Target, an L-2-amino-thiazoline-4-carboxylic acid hydrolase from Phocaeicola: MKNIIGIAYEIGLWQELSARGWSPAELSIVTQKALKKLTLSSIPSEKISEIREMLCSPDYVRRIASASHVSTEDDWLFDCVLPNADDTFDVGMDIARCPVAELCSRIGVECFFPYFCVNDYITHDVLGIRLTRTRTLAHGASCCDFRLTKERGAADGAVVIRPEDLQEFTNNG

Starting design, a 67-residue minibinder: FFFFFFSHLELLKRIADLLEEEFSSESDEEVMRYFNFTEEELEKAKEMPKVLREVFKRYDKEFRKLQ

Predicted complex (target, then binder):
Amino acid sequence: MKNIIGIAYEIGLWQELSARGWSPAELSIVTQKALKKLTLSSIPSEKISEIREMLCSPDYVRRIASASHVSTEDDWLFDCVLPNADDTFDVGMDIARCPVAELCSRIGVECFFPYFCVNDYITHDVLGIRLTRTRTLAHGASCCDFRLTKERGAADGAVVIRPEDLQEFTNNG
Amino acid sequence: FFFFFFSHLELLKRIADLLEEEFSSESDEEVMRYFNFTEEELEKAKEMPKVLREVFKRYDKEFRKLQ
């Protein structure tokens, strides 16, 4: 819970800037670029590979998913998803409850939450993890379907994700 | 999920500080190159630190209740 107050300030920032004529998509792009630079400066370079292996480890994800089921209703709730023979991802998470979603609803800023979730692509990319998703709680789906694939290359400084190009933004089903 | 790696509040404060530092000590062209901003994005980014400080002041009591 305590770690989400910074998210409230960021979304509040987005709400104020939107009132001054900025679209949420424009805010997302600028924030992605700034976030990439500052996330890279915040994680010691020698730790990036260690964190990538941990987050993409089925044993680790299974453990934290199990722990989420005994936590309170104010915490994350998710299941570990293991790949089948046809899958190309290393590990997945189906997130059924997100405290950020509940925070955004409580303070009346849920319209910005989908654009905040785009940051997940940037923070994973910095770690050399390709995140794919097809749906999110922010868009009214029953879960966020995170699928993680390890990639050896470091994040490309030119990677920018326009929200309208993401499946979760264009998949109005 | 990126909560596992850093405090988001501290990261947001560092974003604001870094943007102010760059705008006060570097040319617009240098800032654009560092962050890979277009001219339009740079113009938007110049307002972010000021607005963030207003958000901190205006909503401080409200958001601190969430701690």

The site is mostly helical. The target's first helix presents Y9 and L13 beside the charged E16 and R20. Past W22, another presents V30, A34 and L38 among E26, K33 and K37. The binder sets three helices against this surface, and its phenylalanine-rich N-terminal loop reaches a hydrophobic patch made of the target's W76, F78, M93 and I95. All the structures and binding outcomes here are computed, and none has been measured.

Each mutant is built on the running best and compared with it, beginning with the starting design. Swaps always refer to binder residues.

With F6L/F35W, predicted binding is much weaker. F6, in the N-terminal loop, only grazes the target's T39, while F35 in helix 2 rests on the target's A34 and K37. Tryptophan may be too bulky for that spot, but the mutant has no reliable placement on the target, so neither swap can be singled out.

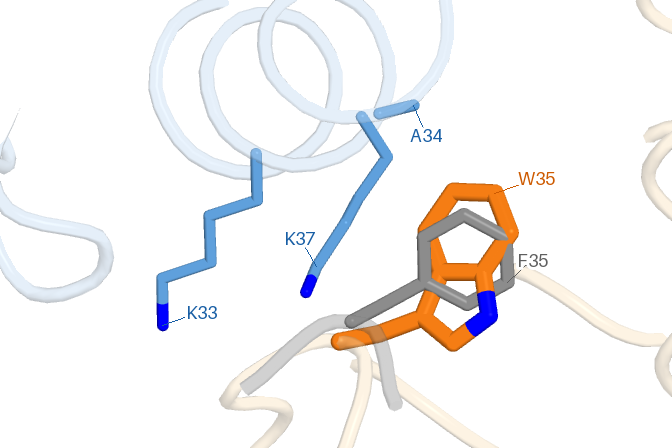
F35W overlaid on the earlier pose near the target's K33, A34 and K37, with the old side chain gray, the new one orange and target residues blue. In every panel, a dashed line is a polar contact in that particular model; some don't hold up in repeat predictions, and the text doesn't count them.

F35Y/L52M leaves predicted affinity about level. The binder shifts, and Y35 trades the target's A34 and K37 for I29, V30 and a backbone hydrogen bond to R162. In helix 3, the longer M52 keeps leucine's contact with the target's L13 and adds L17. Elsewhere the binder gains a salt bridge to K33 but loses hydrogen bonds to S42 and K37. The changes seem to cancel, and the starting design stays.

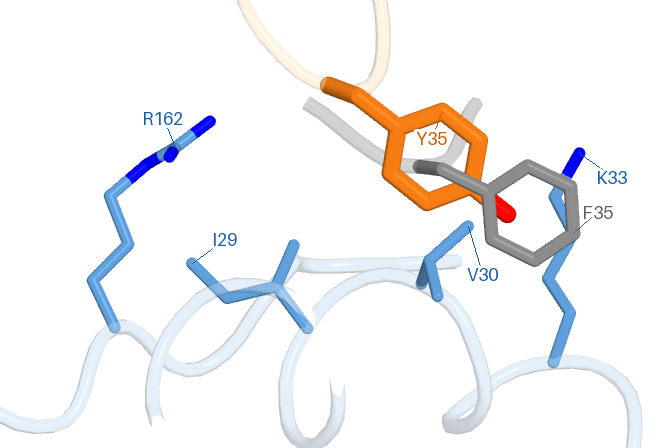
F35Y with the target's I29, V30, K33 and R162, the old binder overlaid on the new pose.

Predicted affinity falls steeply for F37I/Q67F, which yields no trustworthy complex. F37, in the loop after helix 2, lies against the target's V30 and K33, and the C-terminal Q67 touches its I5. A shorter, branched isoleucine may cover that surface less well than a flat ring, though the new terminal phenylalanine could also be responsible.

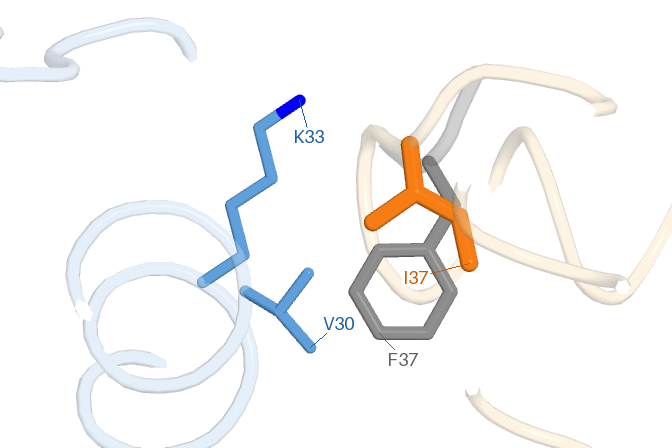
F37I overlaid on the earlier pose beside the target's V30 and K33.

F3P/L9K/F56L gives stronger predicted binding. F3 contacts the target's N3, I4, I7 and W76, whereas proline just brushes T123. K9 in helix 1 and L56 in helix 3 both keep their predecessors' contact with the target's Y9, and the binder's Y59 joins them, giving up a hydrogen bond to E16. Proline may stiffen the loop, and lysine can lay its carbon chain on a ring while its charge stays in water. No single swap can take the credit, and all three enter the running best.

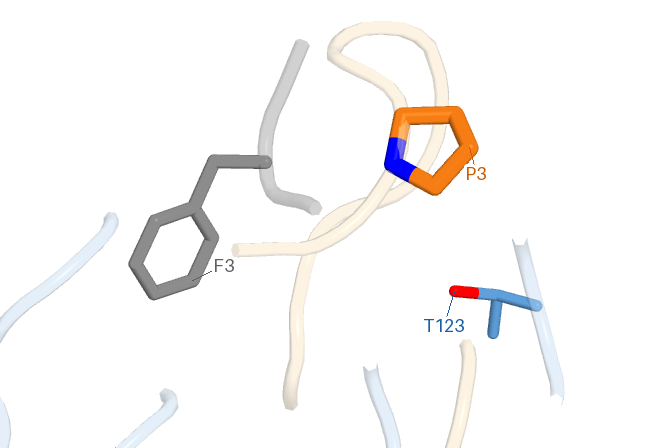
F3P near the target's T123, the old binder overlaid on the new pose.

For P3L/K44F/A45F, predicted binding weakens sharply and no dependable pose emerges. K44 in helix 3 both leans on the target's W22 and forms a salt bridge with its E26, which phenylalanine cannot do. A45 lightly touches the target's W22 and V30, so a ring there may cause crowding. Losing the proline could also loosen the loop.

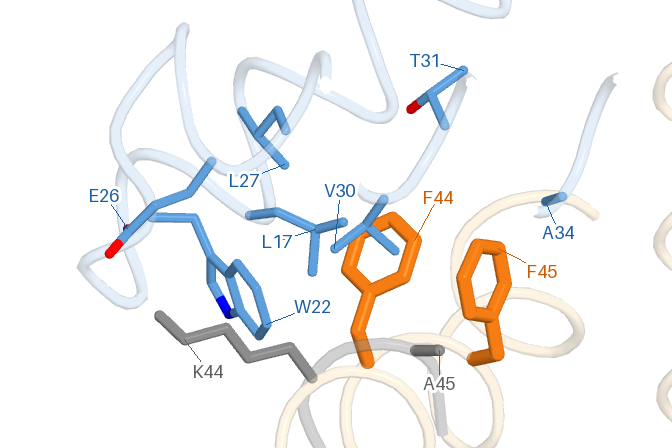
K44F and A45F among target residues including W22, E26 and V30.

F1L/Q67E makes no appreciable difference to predicted affinity. In the running best, F1 contacts the target's W76, F78, M93, I95 and F146 and makes a backbone hydrogen bond to D120. Leucine keeps only F78 and M93. Position 67 has no lasting contact as either residue, so the ring at position 1 looks less important than its many neighbours suggest. Neither swap is kept.

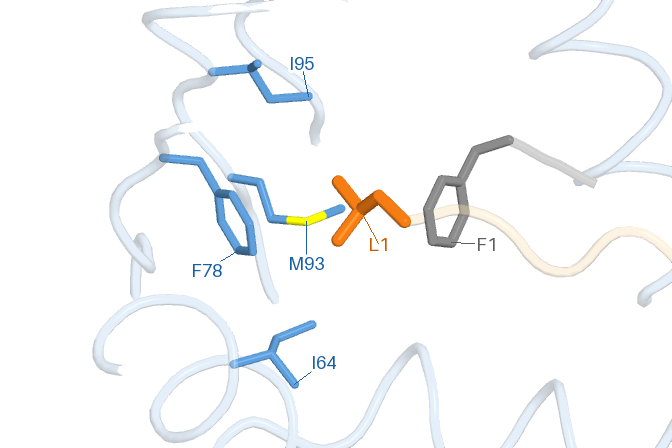
F1L with the target's I64, F78, M93 and I95, the old binder overlaid on the new pose.

F4Q/E41H comes out with far weaker predicted binding. Position 4 has little contact before or after. E41 in helix 3, however, sits on the target's V30 and pairs with its K33, while histidine turns to hydrogen-bond with E26. The binder shifts, gaining some N-terminal contacts, but its Y34 leaves the target's K37 and its L18 leaves L38. Plausibly the lost salt bridge helps hold this side of the interface in register.

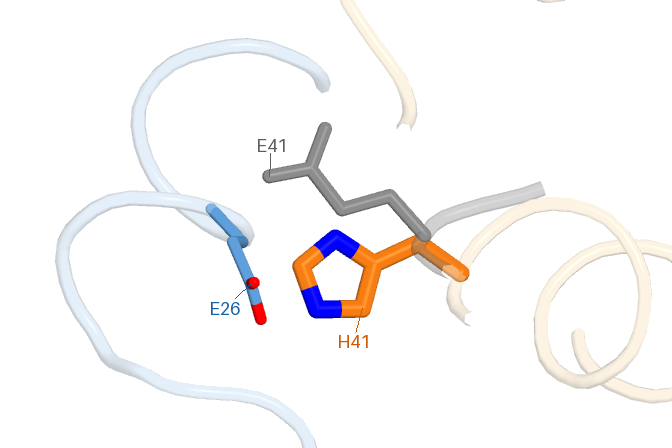
E41H beside the target's E26, the old binder overlaid on the new pose.

Predicted affinity holds roughly steady with L11I/L19I/Q67K. In helix 1, isoleucine at 11 loosens contact with the target's L35 and L38, while isoleucine at 19 sits closer to its A34, and the binder's I15 picks up L35. K67 finds no stable partner. This looks like an even exchange of hydrophobic contacts, and the running best is unchanged.

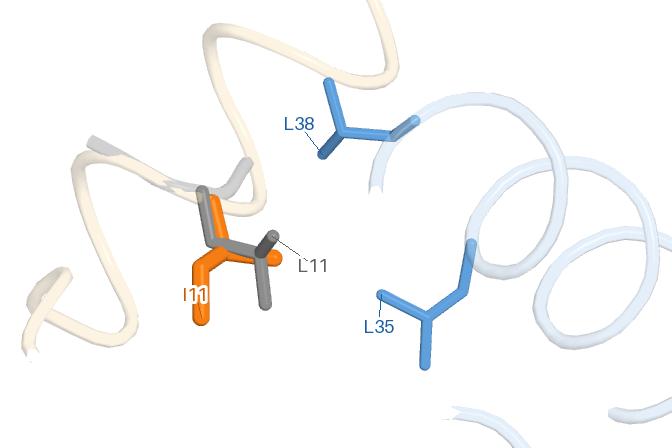
L11I next to the target's L35 and L38.

A45P/F63H brings a large fall in predicted affinity, with no convincing bound arrangement. Both swaps are in helix 3. Proline removes a backbone NH and tends to disrupt a helix, and histidine puts a smaller, polar ring where F63 covers the target's I5, A8 and Y9. Either could account for the loss.

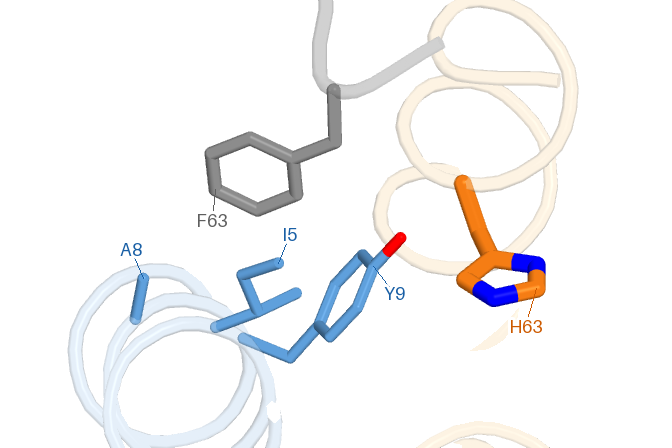
F63H overlaid on the earlier pose by the target's I5, A8 and Y9.

With F1Y/F37H/M48F, predicted binding is far weaker, and the binder cannot be placed with confidence. Tyrosine adds a hydroxyl where F1 meets the hydrophobic patch. Histidine makes the ring over the target's V30 and K33 polar, and a rigid phenylalanine replaces the flexible M48 of helix 3 against its W22 and V30. Both mutants that remove F37 fare badly, although each carries other swaps.

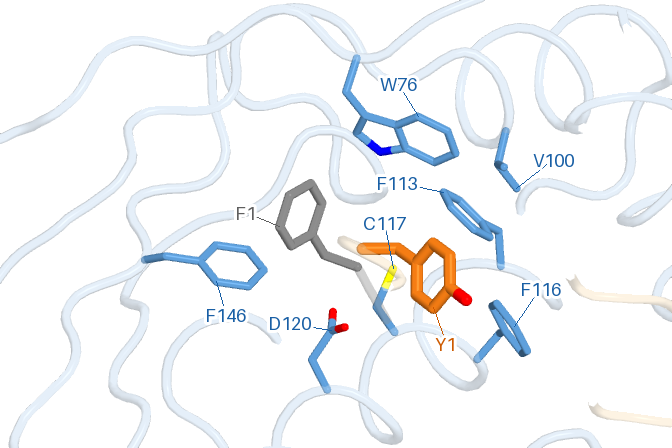
F1Y among target residues including W76, F116, D120 and F146.

Predicted affinity drops heavily for K9I/L19S, again without a credible pose. K9 lies along the target's Y9, and isoleucine is shorter, branched and uncharged. L19 only skims the target's A34, so if serine is the problem, it may act by weakening the binder's own helix packing. The contacts do not settle it.

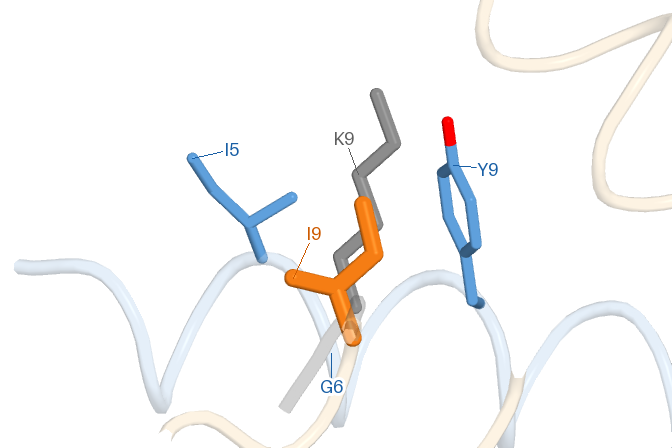
K9I near the target's I5, G6 and Y9.

K44E/F63Y makes predicted binding much weaker. E44 still touches the target's W22 and adds L27 and V30, but the salt bridge to E26 is gone, and an acid now sits near an acid. Y63 keeps the target's I5 and Y9 but loses A8. The charge reversal is a reasonable suspect, though the added hydroxyl may contribute.

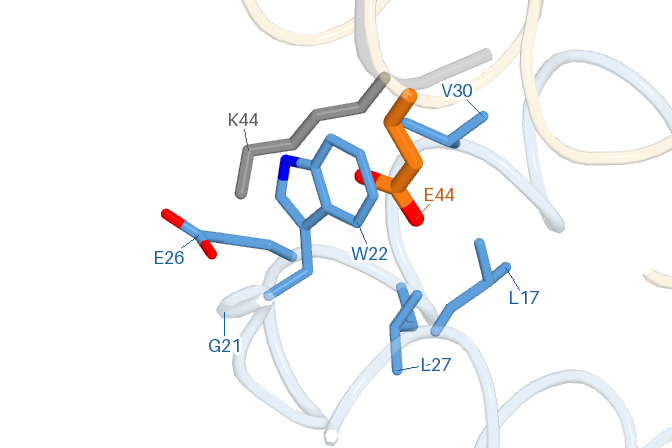
K44E with target residues including W22, E26, L27 and V30.

Predicted affinity falls with K9E/V55Q. Glutamate still reaches the target's Y9. V55 in helix 3 fits against the target's Y9 and G12, and glutamine keeps only G12. The binder's R58 also loses its salt bridge to E16, and its F63 comes off Y9. Glycine leaves a shallow hollow on a helix, which a compact valine probably fills better than a long polar side chain.

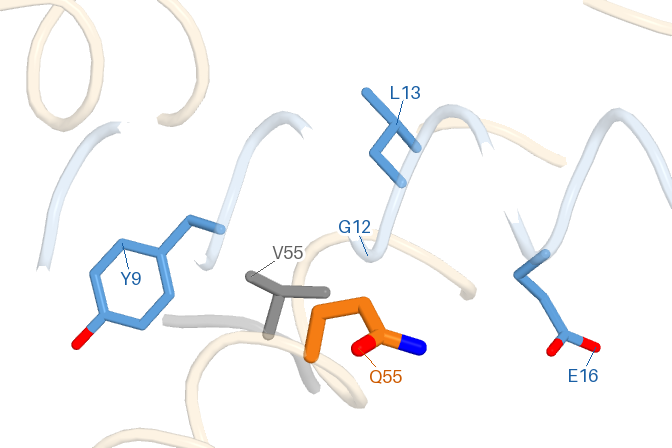
V55Q facing the target's Y9, G12, L13 and E16.

For F35Y/F63Y, predicted binding is weaker. Y35 makes only glancing contact with the target's K33 and A34, where phenylalanine sits firmly on A34 and K37. Y63 retains just I5 of its three target partners, and the binder's E41 slips off V30. F35Y is tolerated alongside L52M, whereas both mutants with F63Y lose ground. That points toward position 63, though the backgrounds differ.

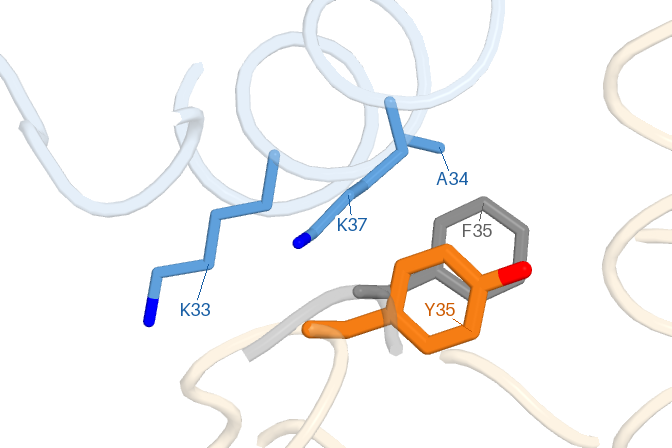
F35Y beside the target's K33, A34 and K37.

Predicted affinity rises with F1Q/M48Y. Glutamine leaves the hydrophobic patch and hydrogen-bonds to the target's N119. The binder's F2 moves onto W76 and F78, and its P3 onto W76, so the patch stays covered. In helix 3, Y48 contacts the target's L13 in place of methionine's W22 and V30. The gain could come from the rearranged loop, the tyrosine or both, and the pair joins the running best.

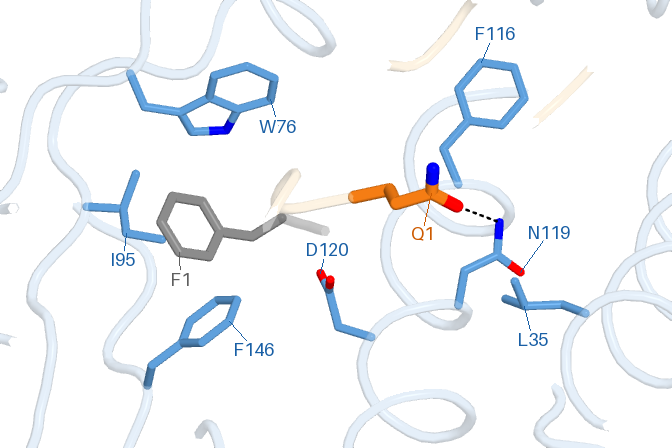
F1Q among target residues including W76, N119 and D120.

K44Y/A45L/Y48F weakens predicted binding greatly and leaves the pose unresolved. Tyrosine at 44 cannot form the salt bridge to the target's E26, leucine adds bulk at 45 near its W22 and V30, and the ring against its L13 loses a hydroxyl. Every mutant that changes K44 or A45 does badly, as do both with F48, but none isolates one swap.

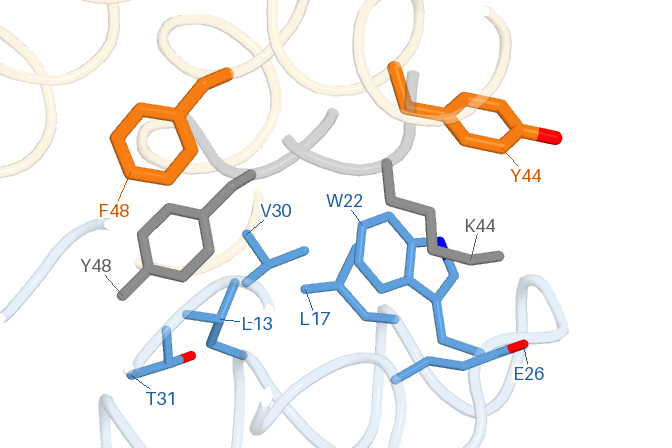
K44Y and Y48F overlaid on the earlier pose near target residues including L13, W22 and E26.

V55P/Y59H sends predicted affinity far down. P55 touches the target's E16 instead of Y9 and G12, and H59 keeps only G12 of tyrosine's A8, Y9 and G12. The binder also loses E47's hydrogen bond to W22, E54's salt bridge to R20 and F63's contact with I5. Losses spread so far along helix 3 suggest that proline distorts it, with the smaller histidine perhaps adding to the damage.

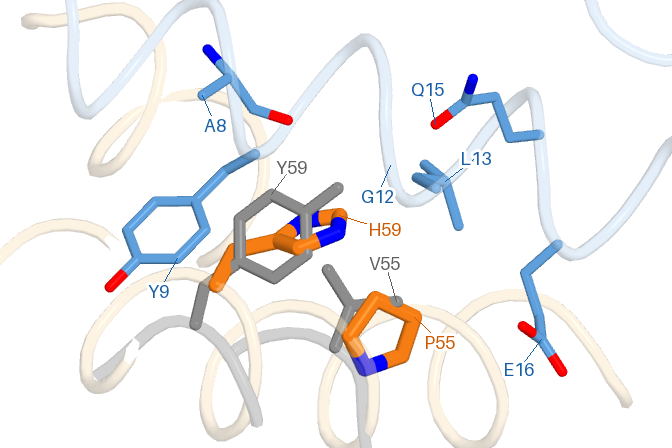
V55P and Y59H facing target residues including A8, Y9, G12 and E16.

The best design overall carries F1Q/F3P/L9K/M48Y/F56L. Its modelled interface is confident, and its predicted binding is much stronger than the starting design's.

Final sequence: QFPFFFSHKELLKRIADLLEEEFSSESDEEVMRYFNFTEEELEKAKEYPKVLREVLKRYDKEFRKLQ

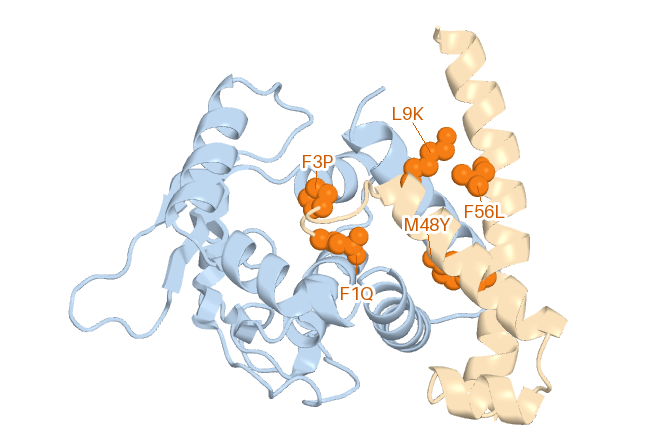
The whole final complex, with the target pale blue, the binder pale orange and side chains that differ from the start as orange spheres.

Because the swaps come in groups, what this target wants is partly inference. The predictions favor an unbroken helix 3 along the target's first helix, with a compact hydrophobic residue at 55, tyrosine at 59 and phenylalanine at 63 covering I5, A8, Y9 and G12. The binder's K9 and L56 also lie on Y9, and its Y48, V51 and L52 cover L13.

Around that surface, they favor matched charges: the binder's E41 with K33, K44 with E26, E54 with R20 and R58 with E16. Phenylalanines at 35 and 37 suit the target's V30 to K37 stretch, and position 45 seems best left as alanine. The target's W76, F78 and M93 take a hydrophobic partner, which F2 can supply with proline after it and glutamine before it. Position 67 accepts either charge, and isoleucine is tolerated at 11 and 19.

The changes to avoid, on these predictions, are proline within helix 3, bulk at 45, more polar replacements at 37, 55 or 63, and anything that breaks the salt bridges made by 41 and 44.